The target is an ATP-cone domain-containing protein from Clostridium, and our sequence may be just one domain of it. The site we are looking at is mostly helical, with neighbouring strands and loops contributing a few residues.

Here is the target: MVVSKKTGKKEEFDISKVRRSIANAGSDCNIMLTESDLLNVCRMIENTMKAMEKEETSSYEIFGLVVFKLRELNYTEVVHSYIRGALGITK

And here is the binder we start from, a nanobody: QLQLVESGGGLVQAGGSLRLSCTASGSTQLMGWFRQGPGKEREFVAVIITKTGFTYYVDSVKGRFTISRDNAKNTLYLQMNSLKSEDTAVYYCAAKTGDEDDAKYWGKGTRVTVSS

Folding the sequences together gives this model.
Amino acid sequence: MVVSKKTGKKEEFDISKVRRSIANAGSDCNIMLTESDLLNVCRMIENTMKAMEKEETSSYEIFGLVVFKLRELNYTEVVHSYIRGALGITK
Amino acid sequence: QLQLVESGGGLVQAGGSLRLSCTASGSTQLMGWFRQGPGKEREFVAVIITKTGFTYYVDSVKGRFTISRDNAKNTLYLQMNSLKSEDTAVYYCAAKTGDEDDAKYWGKGTRVTVSS
């Protein structure tokens, strides 16, 4: 699956970037997700993307999926941290 | 350089409604509202993804506030209903123009005061 950038450039989807972003969001709010938690969230995101059966997506569609899945798992503080990071606001 | 201008703040009675606006001078990919109450830290309120219309709200405003966007006007809205005194704050518009961690913008804020 290919990720579209604002610049028009395209990258292959890399789940490790998503995993790092979630881990960083947790660290920023002093919640250290375990490796097991991170793998579970990332697997859920990958499975959702495969079910969408799209050849192309955007980083902001991925952002929405991350927020949705973290909310479903009750990681509310991590969700808020992730959104703050995306908008460039330090607490 | 993107500019964000908030408007629509004011004094309103508890239980009342108010609609905030934020006009962006250019295209955005992600927009949101934050607020800072008296003596408090700035907190997240709501976010919208411009292309998909995905929205997310902090629990304290869910069901009372609605974030929306008029793409033709590059304008972000926050419809605030059933206002409470704890909603008193300066409300800030924030936006990101791209996918990369480079161009992030912050408005000057608009004050909302909810009287009992």

Residues are numbered sequentially along each chain, not by an antibody scheme. Every structure and binding effect that follows comes from computation, not from measurement. Each mutant is built on the best design so far, the working design, and compared with it.

We begin in the binder's first binding loop, CDR1, with leucine 30 to aspartate. The leucine rests against the target's Tyr60, Phe63, Ala86 and Leu87. The predicted effect on binding is negative, so the leucine stays. The mutant cannot be placed reliably on the target, but a charge among such nonpolar neighbours would probably give up water for little return.

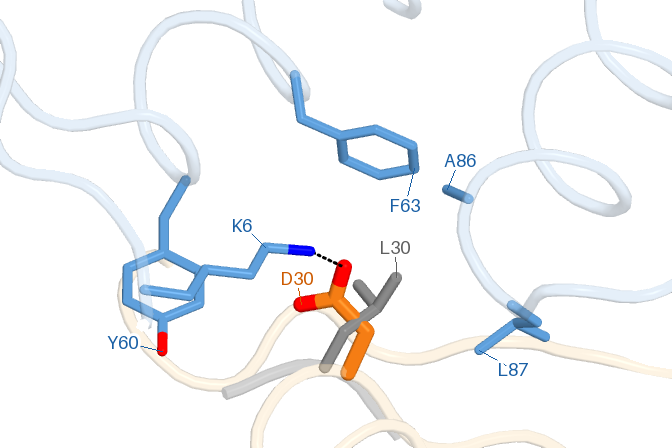
Leucine 30 to aspartate, with the old side chain gray, the new one orange, and target residues, including Tyr60, Phe63 and Leu87, blue. Here and below, any dashes link polar atoms that lie close in one sampled model; the description keeps to bonds found in a majority of the models.

Next, three mutations come together: isoleucine 49 to tryptophan in CDR2, tyrosine 56 to tryptophan just past that loop, and lysine 104 to histidine in CDR3. On the target, the isoleucine touches Tyr60 and Phe63, the tyrosine Val67, Arg71, Val79, His80 and Ile83, and the lysine Leu87 and Gly88. Given these changes, the mutant is expected to fall short of the working design. No trustworthy arrangement emerges. Two tryptophans may crowd the interface, though we cannot single out any one mutation.

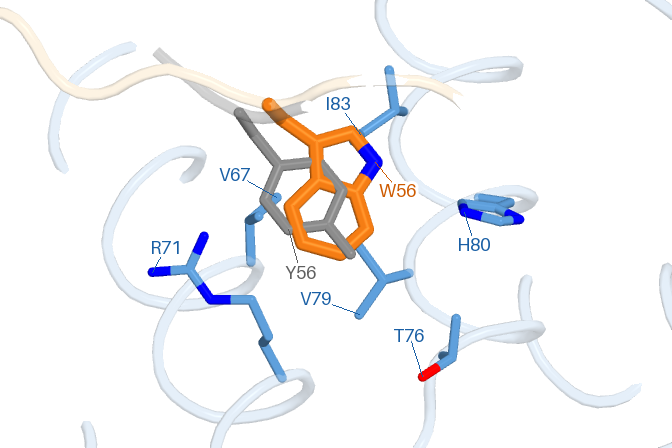
Tyrosine 56 to tryptophan, with target Val67, Arg71, Val79, His80 and Ile83.

Now take glutamine 29 to glutamate, in CDR1, where the glutamine lies against target Tyr60. In silico, this should not alter affinity, and the working design stands. The glutamate keeps that contact and forms a salt bridge with target Lys6, while binder Asp59 pairs with target Arg71. Perhaps these pairs only repay the cost of taking water off the charges.

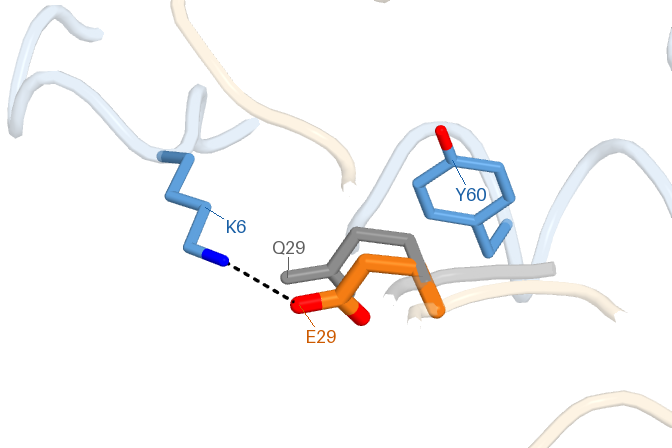
Glutamine 29 to glutamate, beside target Lys6 and Tyr60.

What about isoleucine 49 to valine, where the binder meets target Tyr60 and Phe63? With valine in place, predicted binding is stronger, and this becomes the working design. Valine, one carbon smaller, still touches both rings. Binder Gln29 now reaches target Lys6, and binder Asp59 pairs with target Arg71, so the smaller side chain may let the surfaces settle closer.

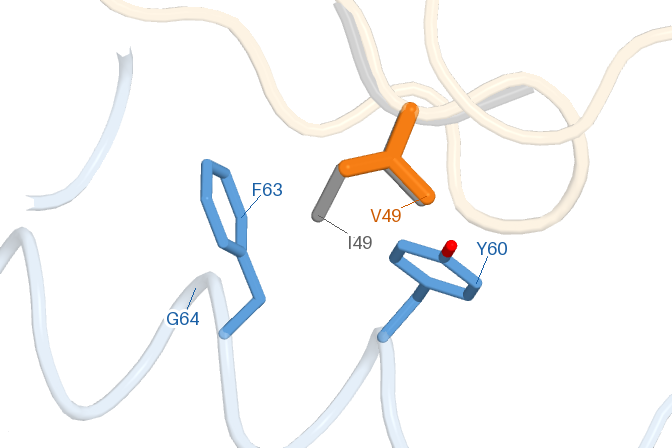
Isoleucine 49 to valine, with target Tyr60, Phe63 and Gly64.

The next mutant combines glutamine 29 to aspartate, tyrosine 56 to tryptophan and, in CDR3, lysine 96 to tryptophan. On the target, the glutamine touches Lys6 and Tyr60, the tyrosine covers Val67, Arg71, Val79 and Ile83, and the lysine only grazes Tyr60, Ala86 and Leu87. The computed effect on binding is strongly negative. There is no dependable structure to inspect, so excess bulk is only a suspicion.

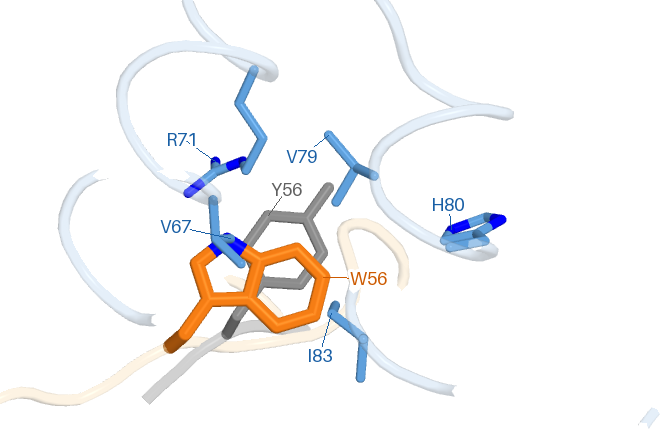
Tyrosine 56 to tryptophan, among target Val67, Arg71, Val79 and Ile83.

Consider lysine 96 to valine on its own, again replacing that faint contact with target Tyr60, Ala86 and Leu87. This mutant is expected to surpass the working design, and we carry it forward. The valine sits against target Leu87, although binder Leu30 loses target Ala86. A compact hydrocarbon plausibly suits this nonpolar corner better than a long, charged side chain.

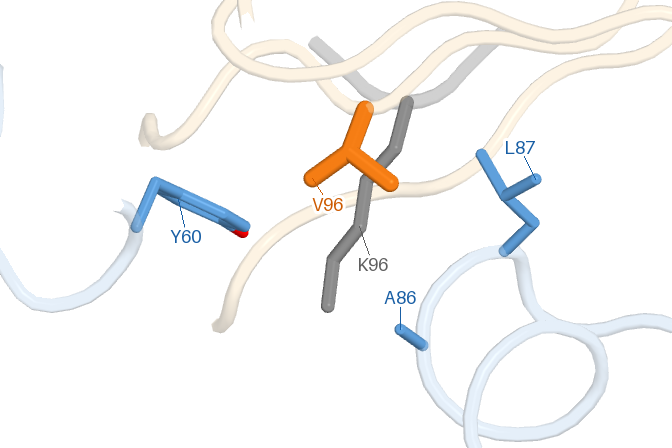
Lysine 96 to valine, near target Tyr60, Ala86 and Leu87.

Back in CDR1, we have glutamine 29 to phenylalanine, with the glutamine touching target Lys6 and Tyr60. In silico, this should lower affinity. The ring contacts target Ser59 and Tyr60 but not Lys6. Binder Lys51 gains contact with that tyrosine while binder Leu30 loses it, which suggests that the ring disturbs the packing around it.

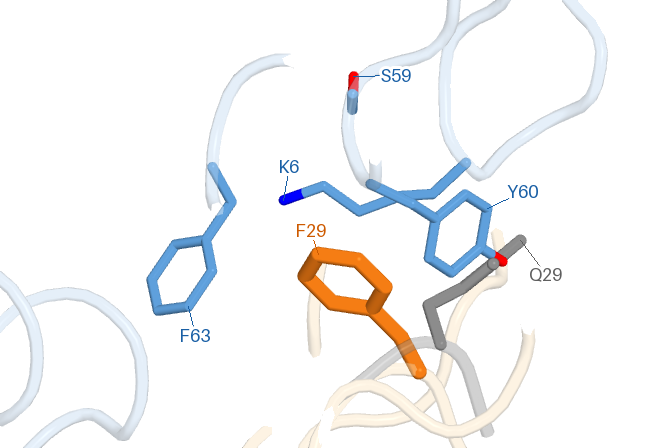
Glutamine 29 to phenylalanine, with target Lys6, Ser59, Tyr60 and Phe63.

Then comes valine 49 to serine, at the contact with target Tyr60 and Phe63. With serine there, modelled binding is weaker than for the working design. Serine hardly reaches the tyrosine and leaves the phenylalanine altogether. Contacts appear elsewhere, including binder Phe54 against target Phe63, but they apparently cannot replace a nonpolar side chain against both rings.

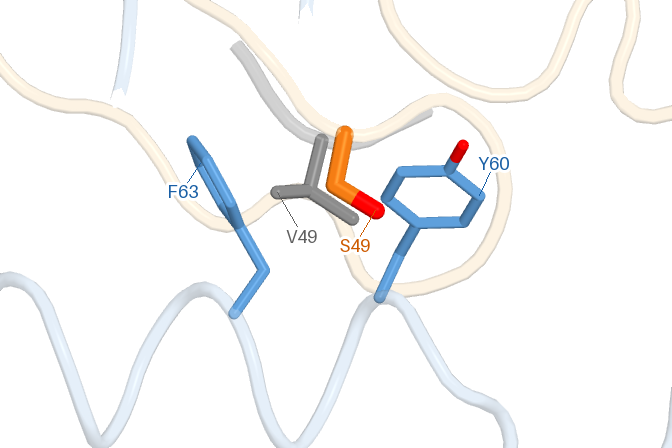
Valine 49 to serine, beside target Tyr60 and Phe63.

Now glutamine 29 to glutamate returns, joined by threonine 50 to valine and lysine 51 to aspartate in CDR2. The glutamine touches target Lys6 and Tyr60, while the other two have no lasting contact. The predicted effect on binding is positive, and all three enter the working design.

Look at how the binder gathers around target Lys6. Glu29 keeps the earlier contacts and hydrogen-bonds to the lysine's backbone, Asp51 forms a salt bridge with it, Val50 brushes it, and the backbone of Thr28 adds a hydrogen bond. Swapping a positive charge for a negative one near a lysine is a reasonable explanation. The glutamate alone was neutral on an earlier design, but we cannot divide the credit here.

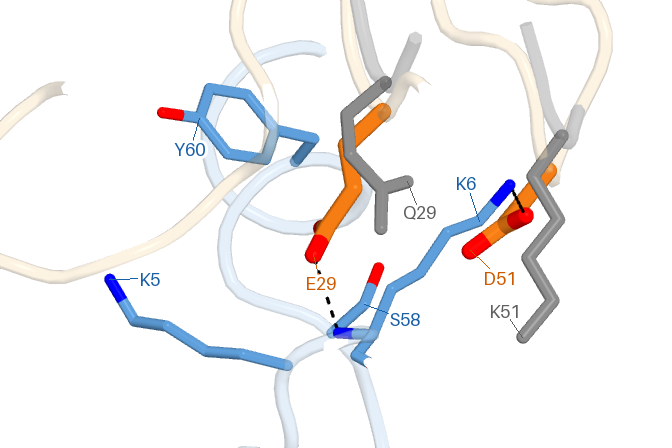
Glutamine 29 to glutamate and lysine 51 to aspartate, with target Lys5, Lys6, Ser58 and Tyr60.

From there we try glutamate 29 to isoleucine. The glutamate lies against target Lys6 and Tyr60 and bonds to the lysine's backbone. Given isoleucine, the mutant is expected to bind less well than the working design. Both packing contacts survive but the hydrogen bond goes, so this position seems to benefit from a polar tip.

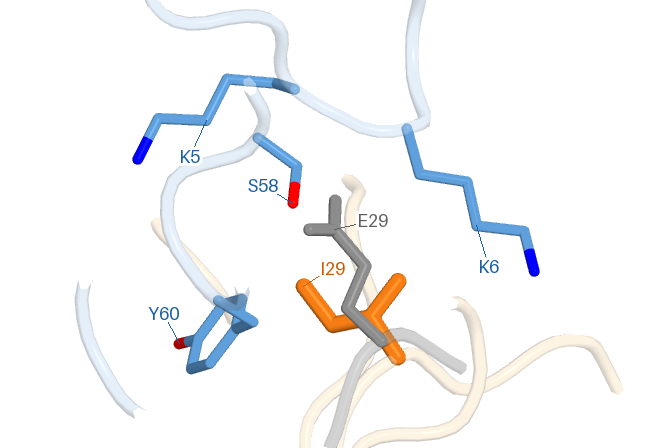
Glutamate 29 to isoleucine, near target Lys6 and Tyr60.

Here is tyrosine 56 to tryptophan by itself, on the patch formed by target Val67, Arg71, Val79 and Ile83. In silico, it should lower affinity sharply. Tryptophan touches the same residues, but binder Val47, Phe54 and Asp59 lose their contacts with target Phe63, Phe68 and Arg71, respectively. The larger ring probably pushes its neighbours away, and may have contributed to the losses in both earlier mutants that carried it.

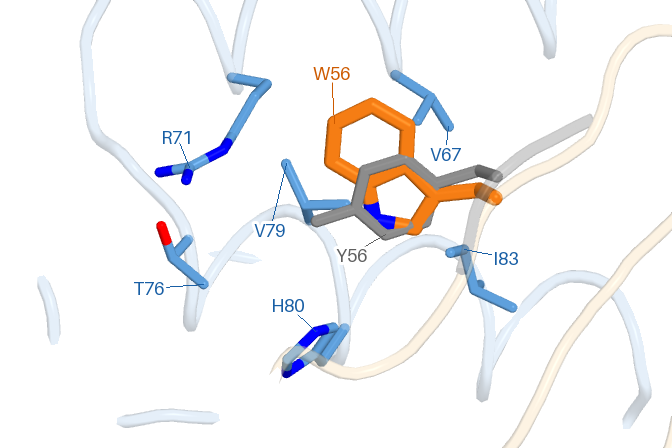
Tyrosine 56 to tryptophan, against target Val67, Arg71, Val79 and Ile83.

Moving to CDR3, we have aspartate 99 to glutamate. In the working design, the aspartate just brushes target Thr7. With the longer acid in place, predicted binding is about the same, and we keep aspartate. The glutamate finds no stable partner, so there is probably little at stake.

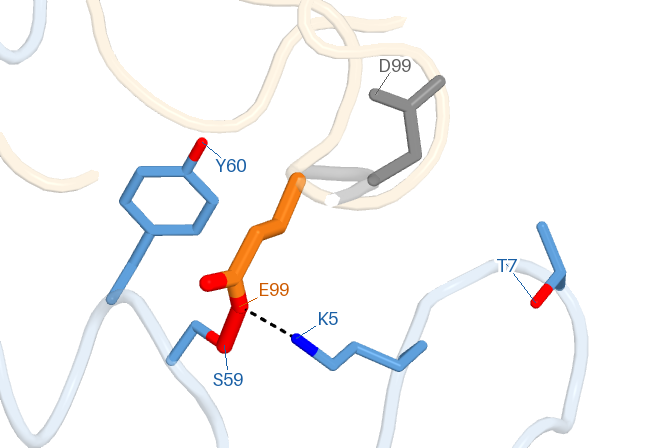
Aspartate 99 to glutamate, with target Lys5, Thr7, Ser59 and Tyr60.

Around CDR2, one mutant brings aspartate 51 to tyrosine, phenylalanine 54 to threonine and tyrosine 56 to leucine. On the target, the aspartate pairs with Lys6, the phenylalanine covers Gly64, Val67 and Phe68, and the tyrosine covers Val67, Arg71, Val79 and Ile83. The computed effect is negative, and large. No reliable complex is found. Removing a salt bridge and two contacting rings could explain it, though their separate costs are unknown.

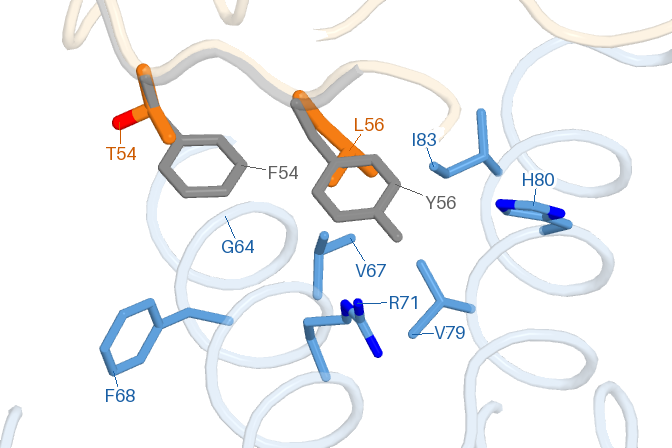
Tyrosine 56 to leucine and phenylalanine 54 to threonine, overlaid on the earlier design's pose, with target Val67, Phe68, Arg71 and Ile83.

Next is a charge reversal in CDR3, glutamate 100 to arginine. The glutamate sits near another negative charge, target Glu11. Given arginine, the mutant is expected to equal the working design, which stays as it is. The like-charge pairing disappears, but arginine makes no steady contact, suggesting that the repulsion matters little.

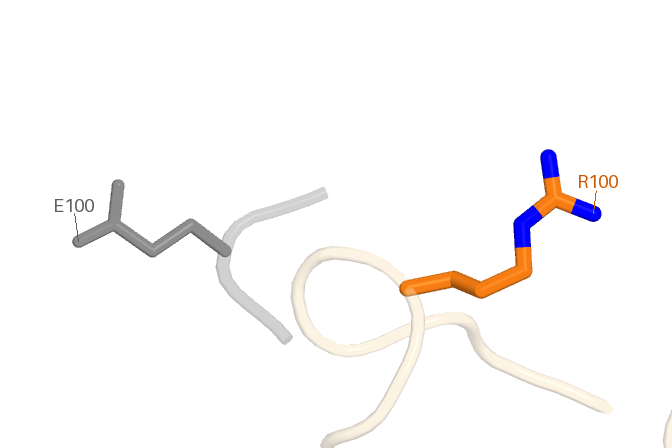
Glutamate 100 to arginine, with the old binder overlaid on the new pose and no target residue near enough to draw.

In CDR1, we turn to serine 27 to glutamate, where the serine lightly touches target Lys6. In silico, affinity should be unchanged, and the mutation is not kept. The glutamate does form a salt bridge with that lysine. Binder Asp51 already pairs with it, however, so another acid may have little to add.

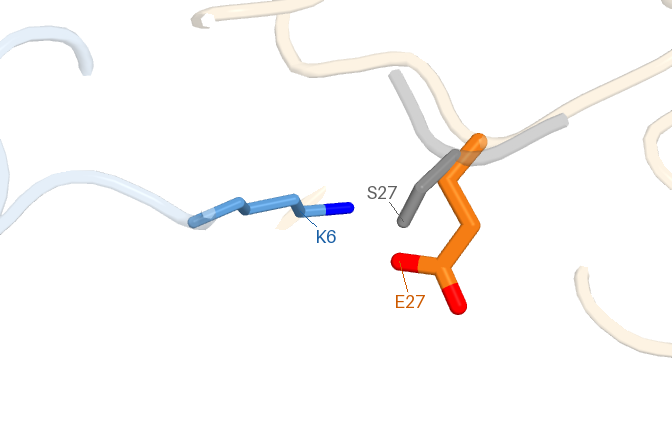
Serine 27 to glutamate, beside target Lys6.

Now consider glutamate 100 to proline, again replacing the acid near target Glu11. With proline in place, modelled binding matches the working design, so the glutamate stays. Proline grazes target Thr7, and binder Thr28 loses its backbone hydrogen bond to target Lys6. As with arginine, the position looks tolerant, perhaps because it is peripheral.

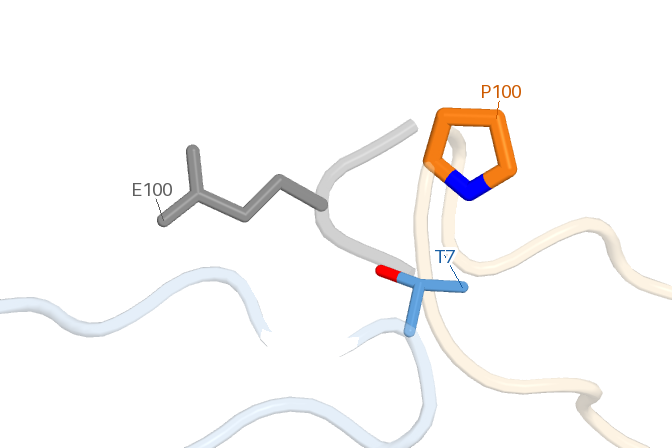
Glutamate 100 to proline near target Thr7, with the old binder overlaid on the new pose.

Valine 49 to isoleucine puts the starting residue back where the valine touches target Tyr60 and Phe63. The predicted effect on binding is negative. Isoleucine touches both rings, but binder Thr28 and Glu29 lose their hydrogen bonds to target Lys6, even as Glu29 gains a salt bridge to it. Binder Val47 also leaves target Phe63. One extra carbon seems enough to shift the fit.

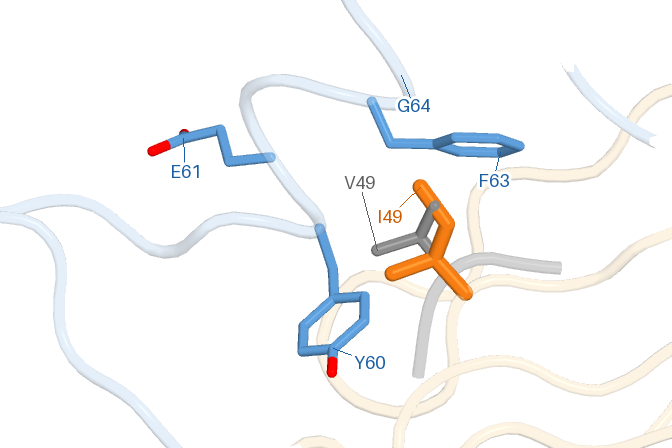
Valine 49 to isoleucine, with target Tyr60, Glu61, Phe63 and Gly64.

Then we have threonine 97 to serine, in CDR3, where the threonine has no lasting contact with the target. This mutant is expected to surpass the working design by a wide margin, and it takes over. Serine has no steady contact either. Elsewhere, binder Asp101 gains a salt bridge with target Lys5, while binder Val47 and Val96 lose target Phe63 and Leu87, respectively. Removing a methyl group may let the loop rearrange, but the contacts do not explain so large a gain.

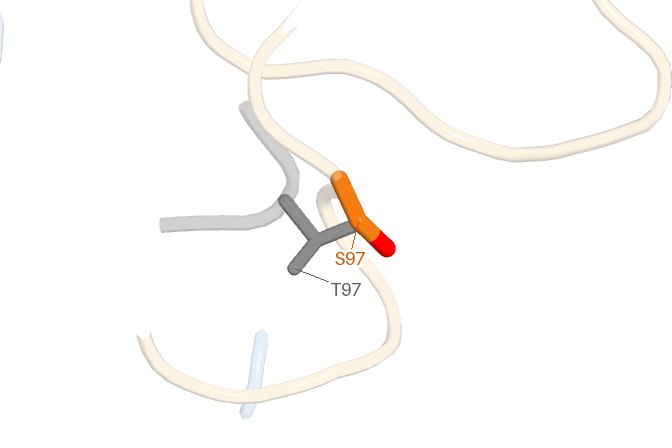
Threonine 97 to serine, with no target residue near enough to draw.

Another mutant combines leucine 30 to glycine, alanine 94 to leucine at the base of CDR3, and glutamate 100 to arginine. On the target, the original leucine touches Tyr60, Phe63 and Leu87, the alanine touches Leu87, and the glutamate now skims Thr7. In silico, these changes should greatly lower affinity, and no convincing complex forms. Arginine was neutral earlier, so suspicion falls on a cavity at position 30, crowding at 94, or both.

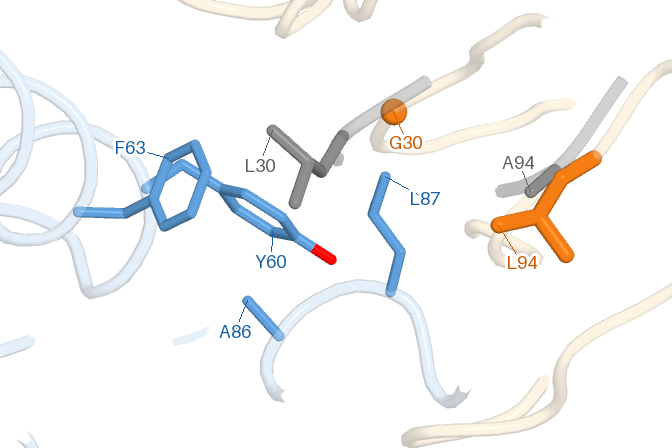
Leucine 30 to glycine and alanine 94 to leucine, with target Tyr60, Phe63, Ala86 and Leu87.

The best design overall is therefore the one that gained Ser97, which also carries Glu29, Val49, Val50, Asp51 and Val96. It is predicted to bind far better than the starting nanobody, and its interface is modelled with confidence.

Here is its sequence: QLQLVESGGGLVQAGGSLRLSCTASGSTELMGWFRQGPGKEREFVAVIVVDTGFTYYVDSVKGRFTISRDNAKNTLYLQMNSLKSEDTAVYYCAAVSGDEDDAKYWGKGTRVTVSS

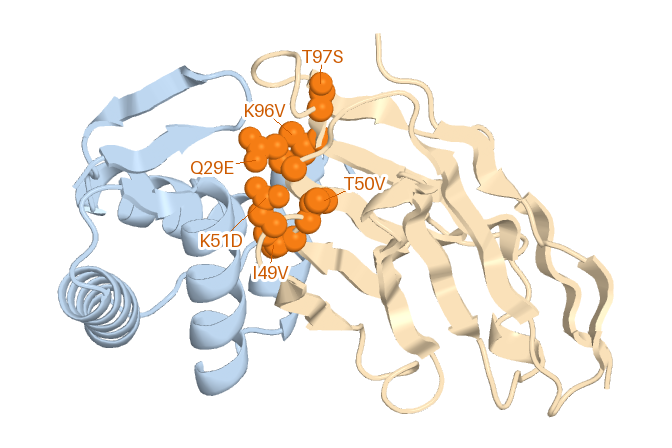
The whole final complex, with the target pale blue, the binder pale orange, and side chains that differ from the start as orange spheres.

So what does this target want? Over its helices, the predictions favor nonpolar and aromatic side chains of closely matched size: binder Leu30 and Val49 against target Tyr60 and Phe63, and binder Phe54 and Tyr56 around target Val67. The binder's Phe34, Phe44 and Trp106 extend that surface, although they were never varied.

Toward the target's lysines, the predictions favor well-placed acids, with binder Glu29 and Asp51 at target Lys6, and binder Asp101 and Asp102 at target Lys5. Within CDR3 they prefer valine to lysine at 96 and serine to threonine at 97, and are indifferent to the changes tried at 99 and 100. They argue against a negative charge at binder position 30, a purely nonpolar side chain at 29, tryptophan at 56, and going either larger or more polar than valine at 49.